A nanobody against holo-[acyl-carrier-protein] synthase

A phenylalanine sits on one helix of our target, beside leucines and an alanine, with arginines all around. The protein is holo-[acyl-carrier-protein] synthase from an Actinomycetes bacterium, and the binder is a nanobody. Every structure and binding effect we discuss is a computed estimate that only experiments could confirm.

Here is the target: MSQLPGVGIDLLEISRLEVALKRRPGLKLRLFDPGEIEFCERSRRPARQLATRFCAKEATIKALGLRSANMRDIVVCGGGMEPPRILLKGHAARVARDNGVSVSISLTHERGMAAAVAVTTRP

And here is the starting nanobody: QVQLAETGGGLVQPGGARTLSCAASESIFRFPVMGWYRQAPGKPRELVAEINTYGDTVYGDSLKGRFTISRDNAANTVNLQMNNLAPEDTALYYCNAGIFTSRGDVEYWGQGTQVTVSS

Modelled complex:
């Protein structure tokens, strides 16, 4: 068993994602779980919420050392009145299980940027 | 090497039907979103239809349910069934595949196939 990277970080200009989603309407459904979309669309500024969740998915991929991942297999839950957390599915879930880890995240945005960090933790 | 190749264009009578096919290399067929766009002379390129690897579809506003996009995973093709064609559907139809990442976007366009609806 190779060791996991254990930590990942991602940074994204919010407007880049907003433009991409407008240009390619099918991209939103490919990148985000329907529940994530529903949660983020309750905000007056959904692009900020979607961008932080995209960053969380990318950070999680990096923390788990995945070469490729289905973005819908990495679901951000919570984030309103509750702390955000990660639900893993598919290949990402298998990697986490095989290595005995779970993933903790933190999200933020400032000015035009979204960011997230993901850290693997052992139970 | 050919990345995206469109076939199925040609001359069609009003009310007719046509199926366009986009053949993709195995690596490009795995891209999250593939779709069809069209460009009529003097007009901007517009979305016709998109399909993701889950089979979710999105259609352009002006199509009124006449077009259907599908994936053929055995053939690595994305197909556009066009029904009840009218002169306003005359355009160069392009296949497209794309990925979005935090580091940059990657996309490929086909060369396009002409569909002409005569009066």
């Amino acid at each position: 068993m190779s060791q996991l990277p254990g930590v990942g970080i991602d940074l994204l200009e919010i407007s880049r994602l907003e433009v991409a989603l407008k240009r390619r309407p099918g991209l939103k459904l490919r990148l985000f779980d329907p529940g994530e979309i529903e949660f983020c669309e309750r905000s007056r500024r959904p692009a900020r919420q979607l961008a932080t969740r995209f960053c969380a998915k990318e950070a999680t991929i990096k923390a788990l050392g995945l070469r490729s991942a289905n973005m819908r297999d990495i679901v951000v839950c919570g984030g309103g009145m509750e702390p955000p957390r990660i639900l893993l599915k598919g290949h990402a879930a298998r990697v986490a299980r095989d290595n005995g880890v779970s993933v903790s995240i933190s999200l933020t945005h400032e000015r035009g940027m979204a960011a997230a960090v993901a850290v693997t933790t052992r139970p | 090497q050919v990345q995206l190749a469109e076939t199925g264009g040609g001359l069609v009578q009003p009310g007719g039907a046509r199926t366009l096919s986009c053949a993709a290399s195995e690596s490009i067929f795995r891209f999250p979103v593939m779709g069809w766009y069209r460009q009529a002379p003097g007009k901007p390129r517009e979305l016709v239809a998109e399909i993701n690897t889950y089979g979710d579809t999105v259609y352009g506003d002006s199509l009124k349910g006449r077009f259907t996009i599908s994936r053929d995973n055995a053939a690595n093709t994305v197909n556009l069934q066009m029904n009840n064609l009218a002169p306003e559907d005359t355009a160069l139809y392009y296949c497209n595949a794309g990925i979005f990442t935090s580091r940059g976007d990657v996309e490929y366009w086909g060369q396009g196939t002409q569909v002409t609806v005569s009066s």

Numbering runs sequentially along each chain, not by an antibody scheme. In the starting model, the nanobody's CDR3 lays Phe100 against target Phe54 and holds Asp105 and Glu107 against target arginines, while CDR1 and CDR2 cover the stretch from target Arg24 to Arg30. Changes are always in the nanobody, and each design is compared with its parent, the best design up to that point.

We begin with Phe100→His, which is strongly disfavored by the calculation. The phenylalanine rests against target Leu12, Arg16, Leu17, Ala20, Leu27 and Phe54, whereas the variant has no reliable placement on the target. Histidine is smaller and more polar, so it probably suits this greasy pocket poorly.

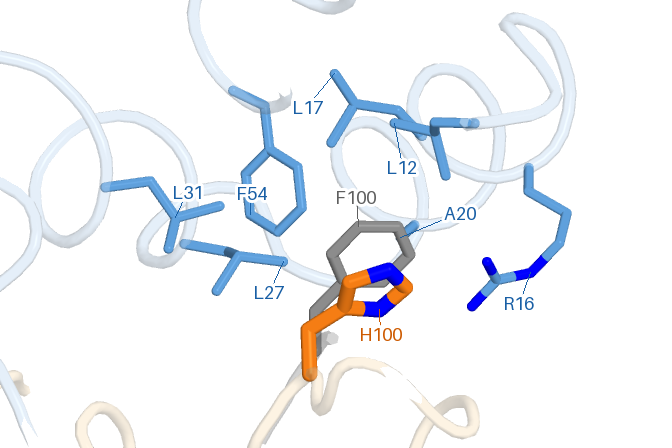
Phe100→His overlaid on the parent's pose near target Leu17, Leu27 and Phe54, with the old side chain gray, the new one orange and target residues blue. These views use one predicted model apiece and draw its polar contacts as dashes; a bond that most other predictions lack is treated as absent in the text.

Ile99→Leu, in CDR3, is predicted to bind better and becomes the parent. Neither side chain keeps in touch with the target. Over in CDR2, though, Asn52 gains a hydrogen bond to the backbone of target Gly26, and Asp56 settles against target Leu29. The effect seems indirect, perhaps through the way the loops sit.

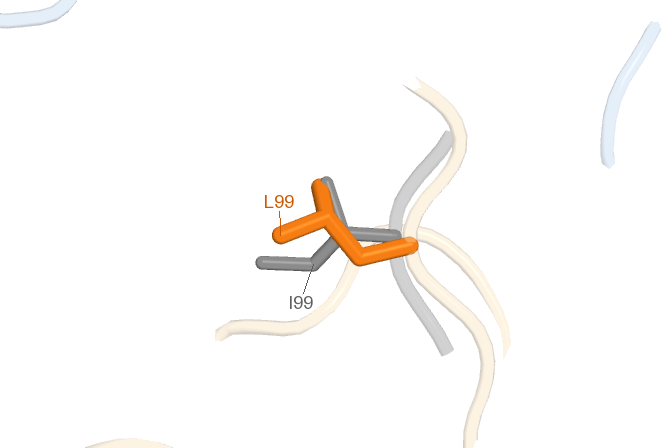
Ile99→Leu, with no target residue near enough to draw.

Val33→Tyr + Gly98→Asp is far inferior by the score. In the parent, Val33 of CDR1 leans on target Leu27 and Gly98 of CDR3 just grazes target Arg24. The variant yields no dependable complex. Both changes add bulk, so crowding is plausible, but we cannot separate them.

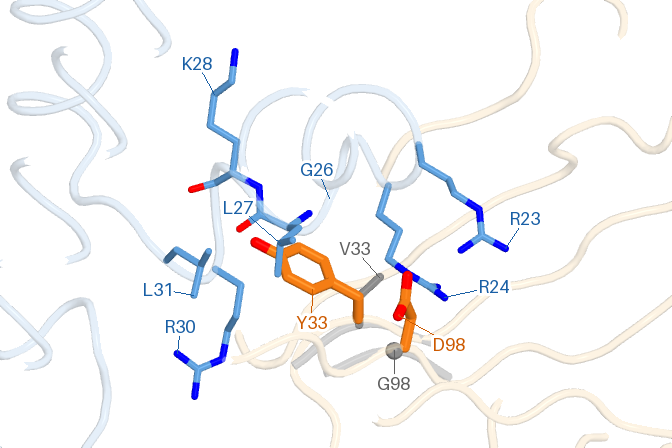
Val33→Tyr + Gly98→Asp overlaid on the parent's pose near target Arg24, Leu27 and Arg30.

Gly98→Asp + Asp105→Glu is predicted to bind much worse. Asp105 forms a salt bridge with target Arg16 in the parent; glutamate keeps the charge but carries it farther out. Although acids seem natural partners for these arginines, the model cannot place this variant with confidence.

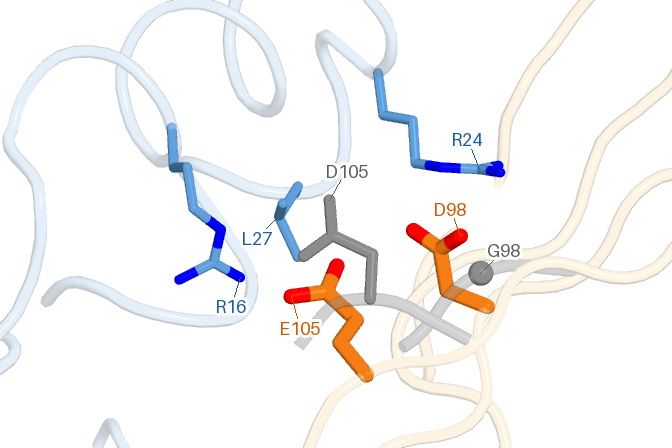
Gly98→Asp + Asp105→Glu overlaid on the parent's pose near target Arg16 and Arg24.

The calculation strongly disfavors Gly104→Tyr + Glu107→Tyr, both in CDR3. Gly104 brushes target Arg16, and Glu107 pairs with target Arg23 and Arg24. With the tyrosines, no convincing pose emerges. The lost charge could be responsible, as could a large ring replacing a flexible glycine.

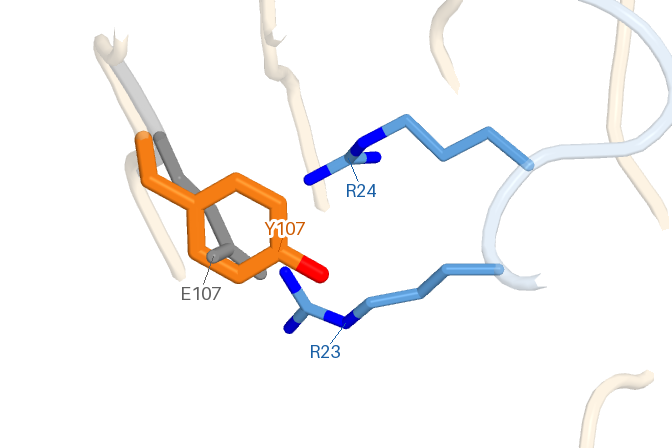
Glu107→Tyr overlaid on the parent's pose beside target Arg23 and Arg24.

Tyr54→Phe + Asp105→Tyr + Glu107→Gln is predicted to be very harmful. In the parent, Tyr54 of CDR2 lies against target Arg30 and Arg72 and hydrogen-bonds to target Asn70, while the acids engage target Arg16, Arg23 and Arg24. The variant's position is uncertain. Stripping negative charge opposite so positive a surface is a likely cause, though the missing hydroxyl may matter too.

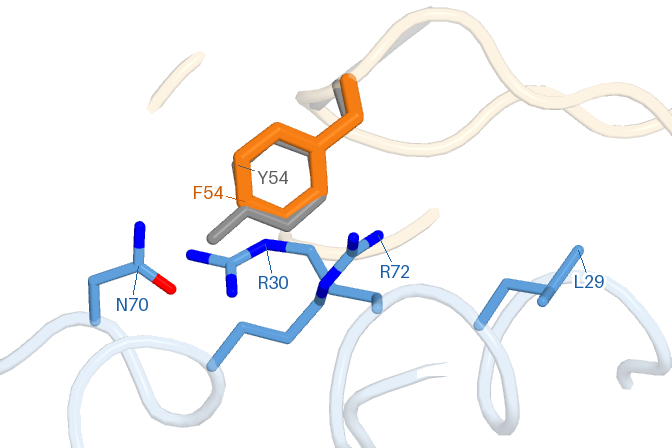
Tyr54→Phe overlaid on the parent's pose near target Arg30, Asn70 and Arg72.

Arg30→Lys + Leu99→Ile is inferior by the score. This Arg30 is the nanobody's own, in CDR1, and neither position holds a lasting target contact before or after. The bond from Asn52 to target Gly26, which arrived with Leu99, disappears. That fits an indirect role for the leucine, although the lysine may contribute.

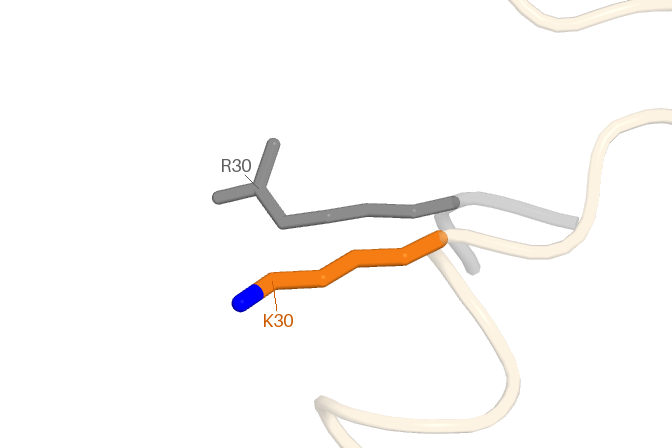
Nanobody Arg30→Lys, with no target residue within drawing range.

Val33→Ile + Asp56→Tyr is favored by the calculation, and we carry both forward. Where valine reaches target Leu27, isoleucine also meets target Arg24 and Gly26. Tyr56 keeps the aspartate's contact with target Leu29 and adds Gly26. Nanobody Pro32 picks up target Leu27 as Phe100 lets go of it, and Asn52 leaves target Arg30. Broader nonpolar coverage may explain the gain, but neither change is tested alone.

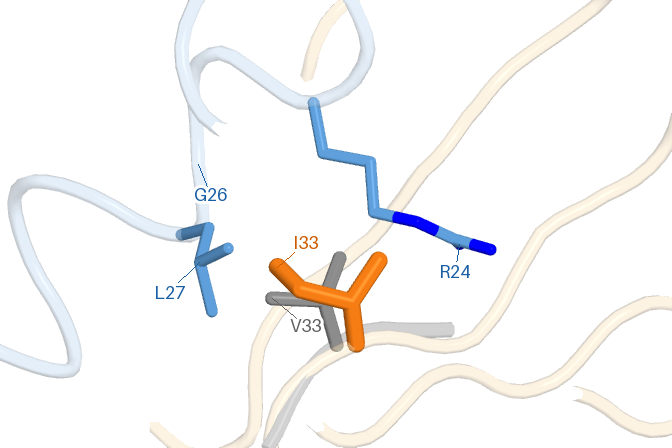
Val33→Ile beside target Arg24, Gly26 and Leu27.

Val58→Ile + Gly98→Asp + Asp105→Glu is predicted to bind far worse. In the parent, Val58 of CDR2 touches target Pro25, Gly98 skims target Arg24, and Asp105 pairs with target Arg16. No trustworthy pose remains, and with the acidic pair present we learn little about the isoleucine.

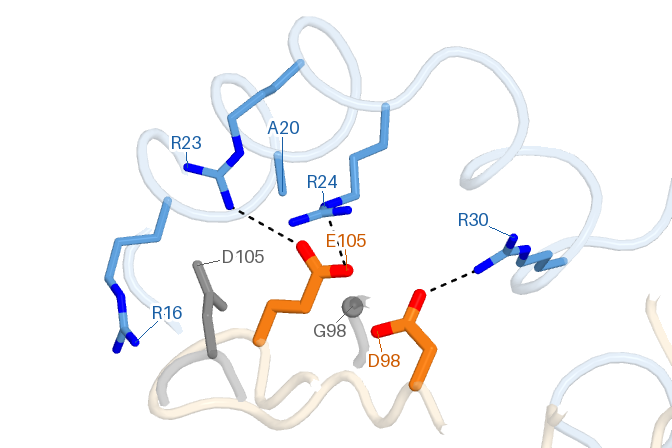
Gly98→Asp + Asp105→Glu overlaid on the parent's pose near target Arg16, Arg23 and Arg24.

Gly98→Asp + Asp105→Glu, on this same parent with Val58 retained, is heavily disfavored by the calculation. Again the complex is too uncertain to show what replaces the contacts with target Arg24 and Arg16. The pair is therefore enough to cause the predicted loss, though each member's share is unknown.

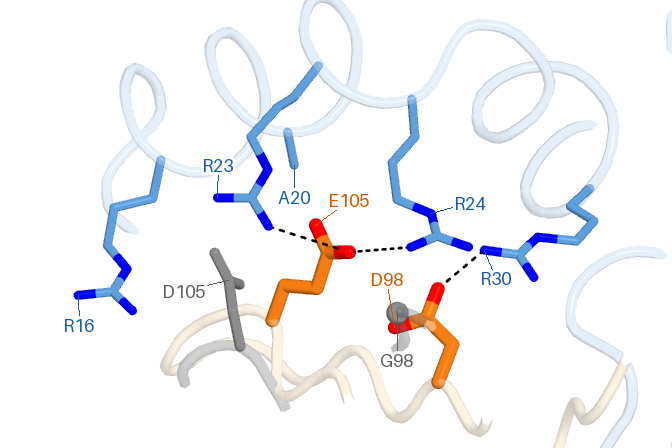
Gly98→Asp + Asp105→Glu overlaid on the parent's pose among target Arg16, Ala20 and Arg24.

Ile33→Tyr + Asn96→Ile + Gly98→Asp is superior by the score and gives us a new parent. The pose shifts. Asp98 now forms salt bridges with target Arg24 and Arg30. In CDR3, Ile96 trades the asparagine's hydrogen bond to target Arg24 for packing against it, and Tyr33 rests on target Arg30, leaving the isoleucine's partners behind. The framework joins in, with Tyr37 touching target Arg24 and bonding to the Gly26 backbone, and Leu47 meeting Gly26. Pro32 loses target Leu27 and Arg30, and Glu50 loses target Arg24.

Recall that Tyr33 and Asp98 together were strongly disfavored earlier. Here they have Ile96 and Tyr56 for company, which suggests that their value depends on their surroundings and the pose.

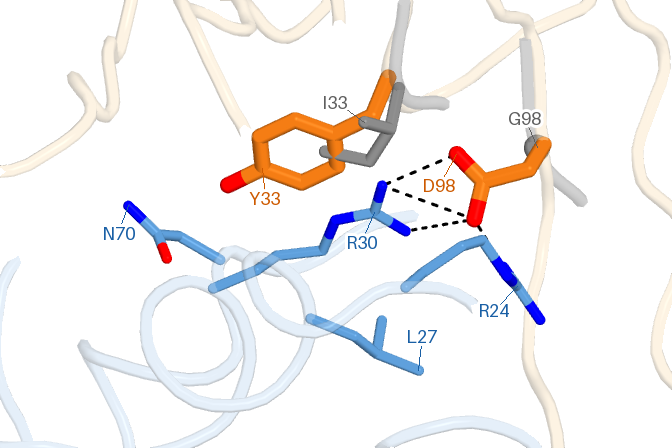
Ile33→Tyr + Gly98→Asp near target Arg24, Leu27 and Arg30, with the old binder overlaid on the new pose.

Val58→Ile + Arg103→Ser is predicted to be helpful, and both changes stay. Val58 by now lies against target Leu29, and isoleucine extends that contact to target Arg30. In CDR3, Arg103 sits close to the like charge of target Lys62, whereas serine only brushes target Arg16. Tyr56 loses touch with target Asn70. Better packing, relief of repulsion or both could account for the gain.

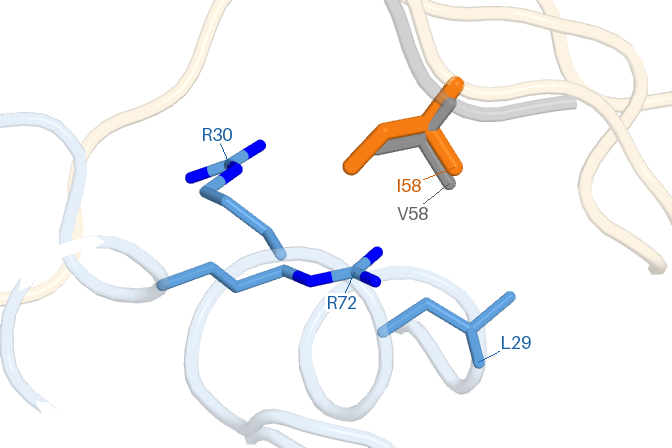
Val58→Ile near target Leu29, Arg30 and Arg72.

Glu50→Lys, in CDR2, is predicted to bind much worse. The glutamate lies along target Arg30 and forms a salt bridge with it; the lysine variant finds no secure placement. This change comes alone, and the natural inference is that attraction has turned into repulsion.

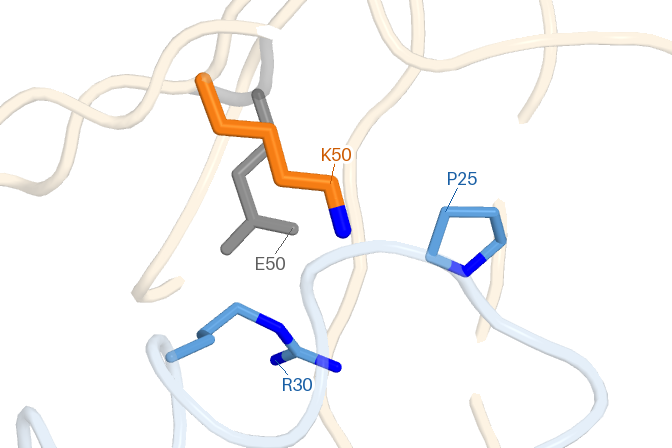
Glu50→Lys near target Pro25 and Arg30.

Ile96→Leu + Leu99→Val is disfavored by the calculation. Leucine at 96 still meets target Arg24, but valine gives up Leu99's faint contact with target Arg30, and Glu50 no longer packs against that arginine. These small differences do not clearly explain the result.

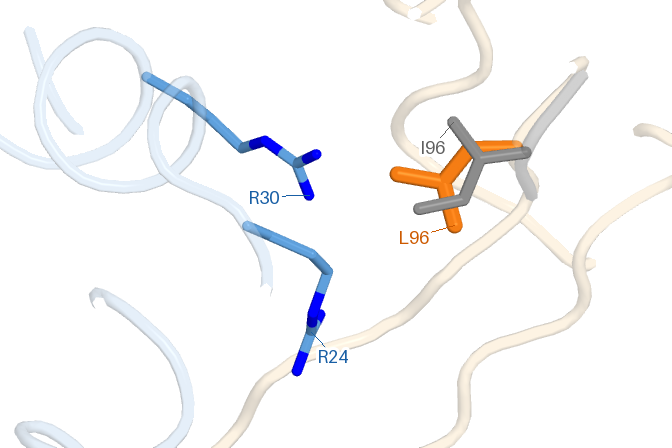
Ile96→Leu near target Arg24 and Arg30.

Ile58→Tyr + Ser102→Tyr is far inferior by the score. Ile58 fits against target Leu29 and Arg30, while Ser102 of CDR3 hydrogen-bonds to target Asp10 and, through the backbone, to target Arg16. The variant has no well-defined pose, possibly because either site lacks room for a ring.

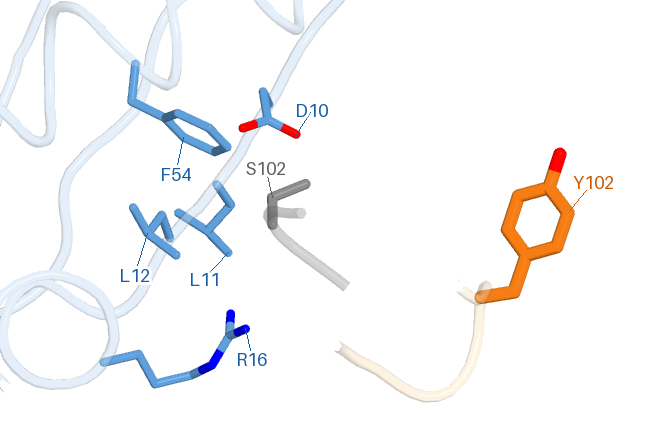
Ser102→Tyr overlaid on the parent's pose near target Asp10, Leu12 and Arg16.

Tyr33→Trp + Glu50→Tyr + Ser102→Phe is predicted to be severely harmful. It enlarges the ring against target Arg30, removes the acid paired with that arginine, and deletes the hydroxyl facing target Asp10. No credible complex results, and any of these changes could be responsible.

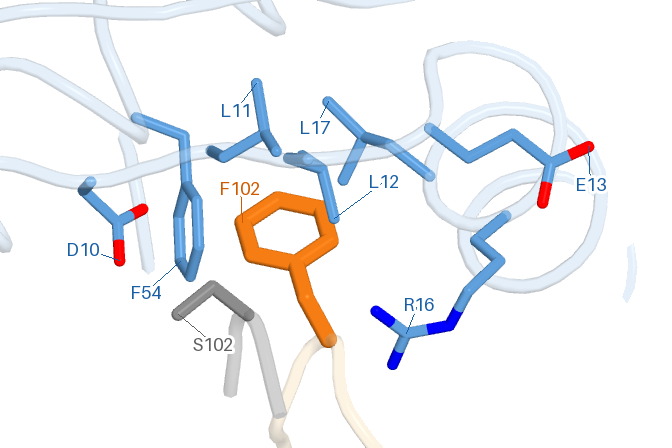
Ser102→Phe overlaid on the parent's pose near target Asp10, Leu12 and Arg16.

The best design overall is thus the one made by Val58→Ile + Arg103→Ser. It also carries Tyr33, Tyr56, Ile96, Asp98 and Leu99, has a confidently modelled interface, and is predicted to bind far better than the start.

Its sequence is: QVQLAETGGGLVQPGGARTLSCAASESIFRFPYMGWYRQAPGKPRELVAEINTYGYTIYGDSLKGRFTISRDNAANTVNLQMNNLAPEDTALYYCIADLFTSSGDVEYWGQGTQVTVSS

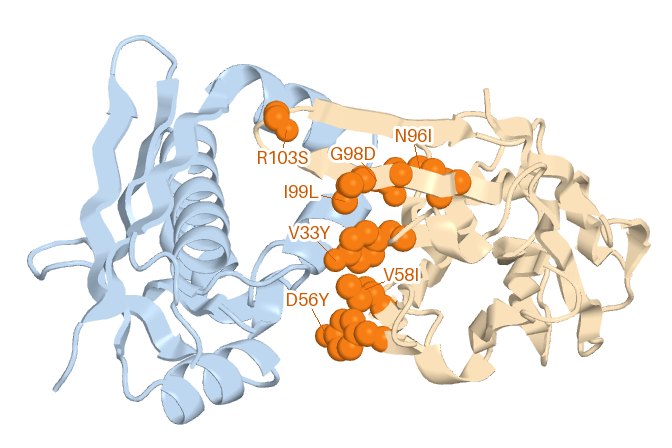
The final complex, with the target pale blue, the nanobody pale orange and side chains that differ from the start as orange spheres.

So what does this target want? The predictions favor a nonpolar ring, nanobody Phe100, in the pocket formed by target Leu17, Ala20, Leu27 and Phe54. They favor acids opposite the target's arginines: in the final pose Glu50 meets Arg30, Asp98 bridges Arg24 and Arg30, Asp105 has moved to Arg24, and Glu107 pairs with Arg23 and Arg24. Packing surrounds those charges, with nanobody Tyr33 and Ile58 on target Arg30, and Tyr37, Ile96 and Trp109 on target Arg24. Small Ser102 bonds to target Asp10 while the CDR3 backbone holds target Arg16, and leucine is preferred at 99 despite little direct contact.

The predictions argue against histidine at nanobody position 100 and lysine at 50. More tentatively, because these changes come in groups, they discourage positive charge at 103, rings at 102 or 104, loss of the CDR3 acids, and Asp98 combined with Glu105. Added negative charge is not automatically favored here; it seems to help only when the pose and neighboring side chains accommodate it.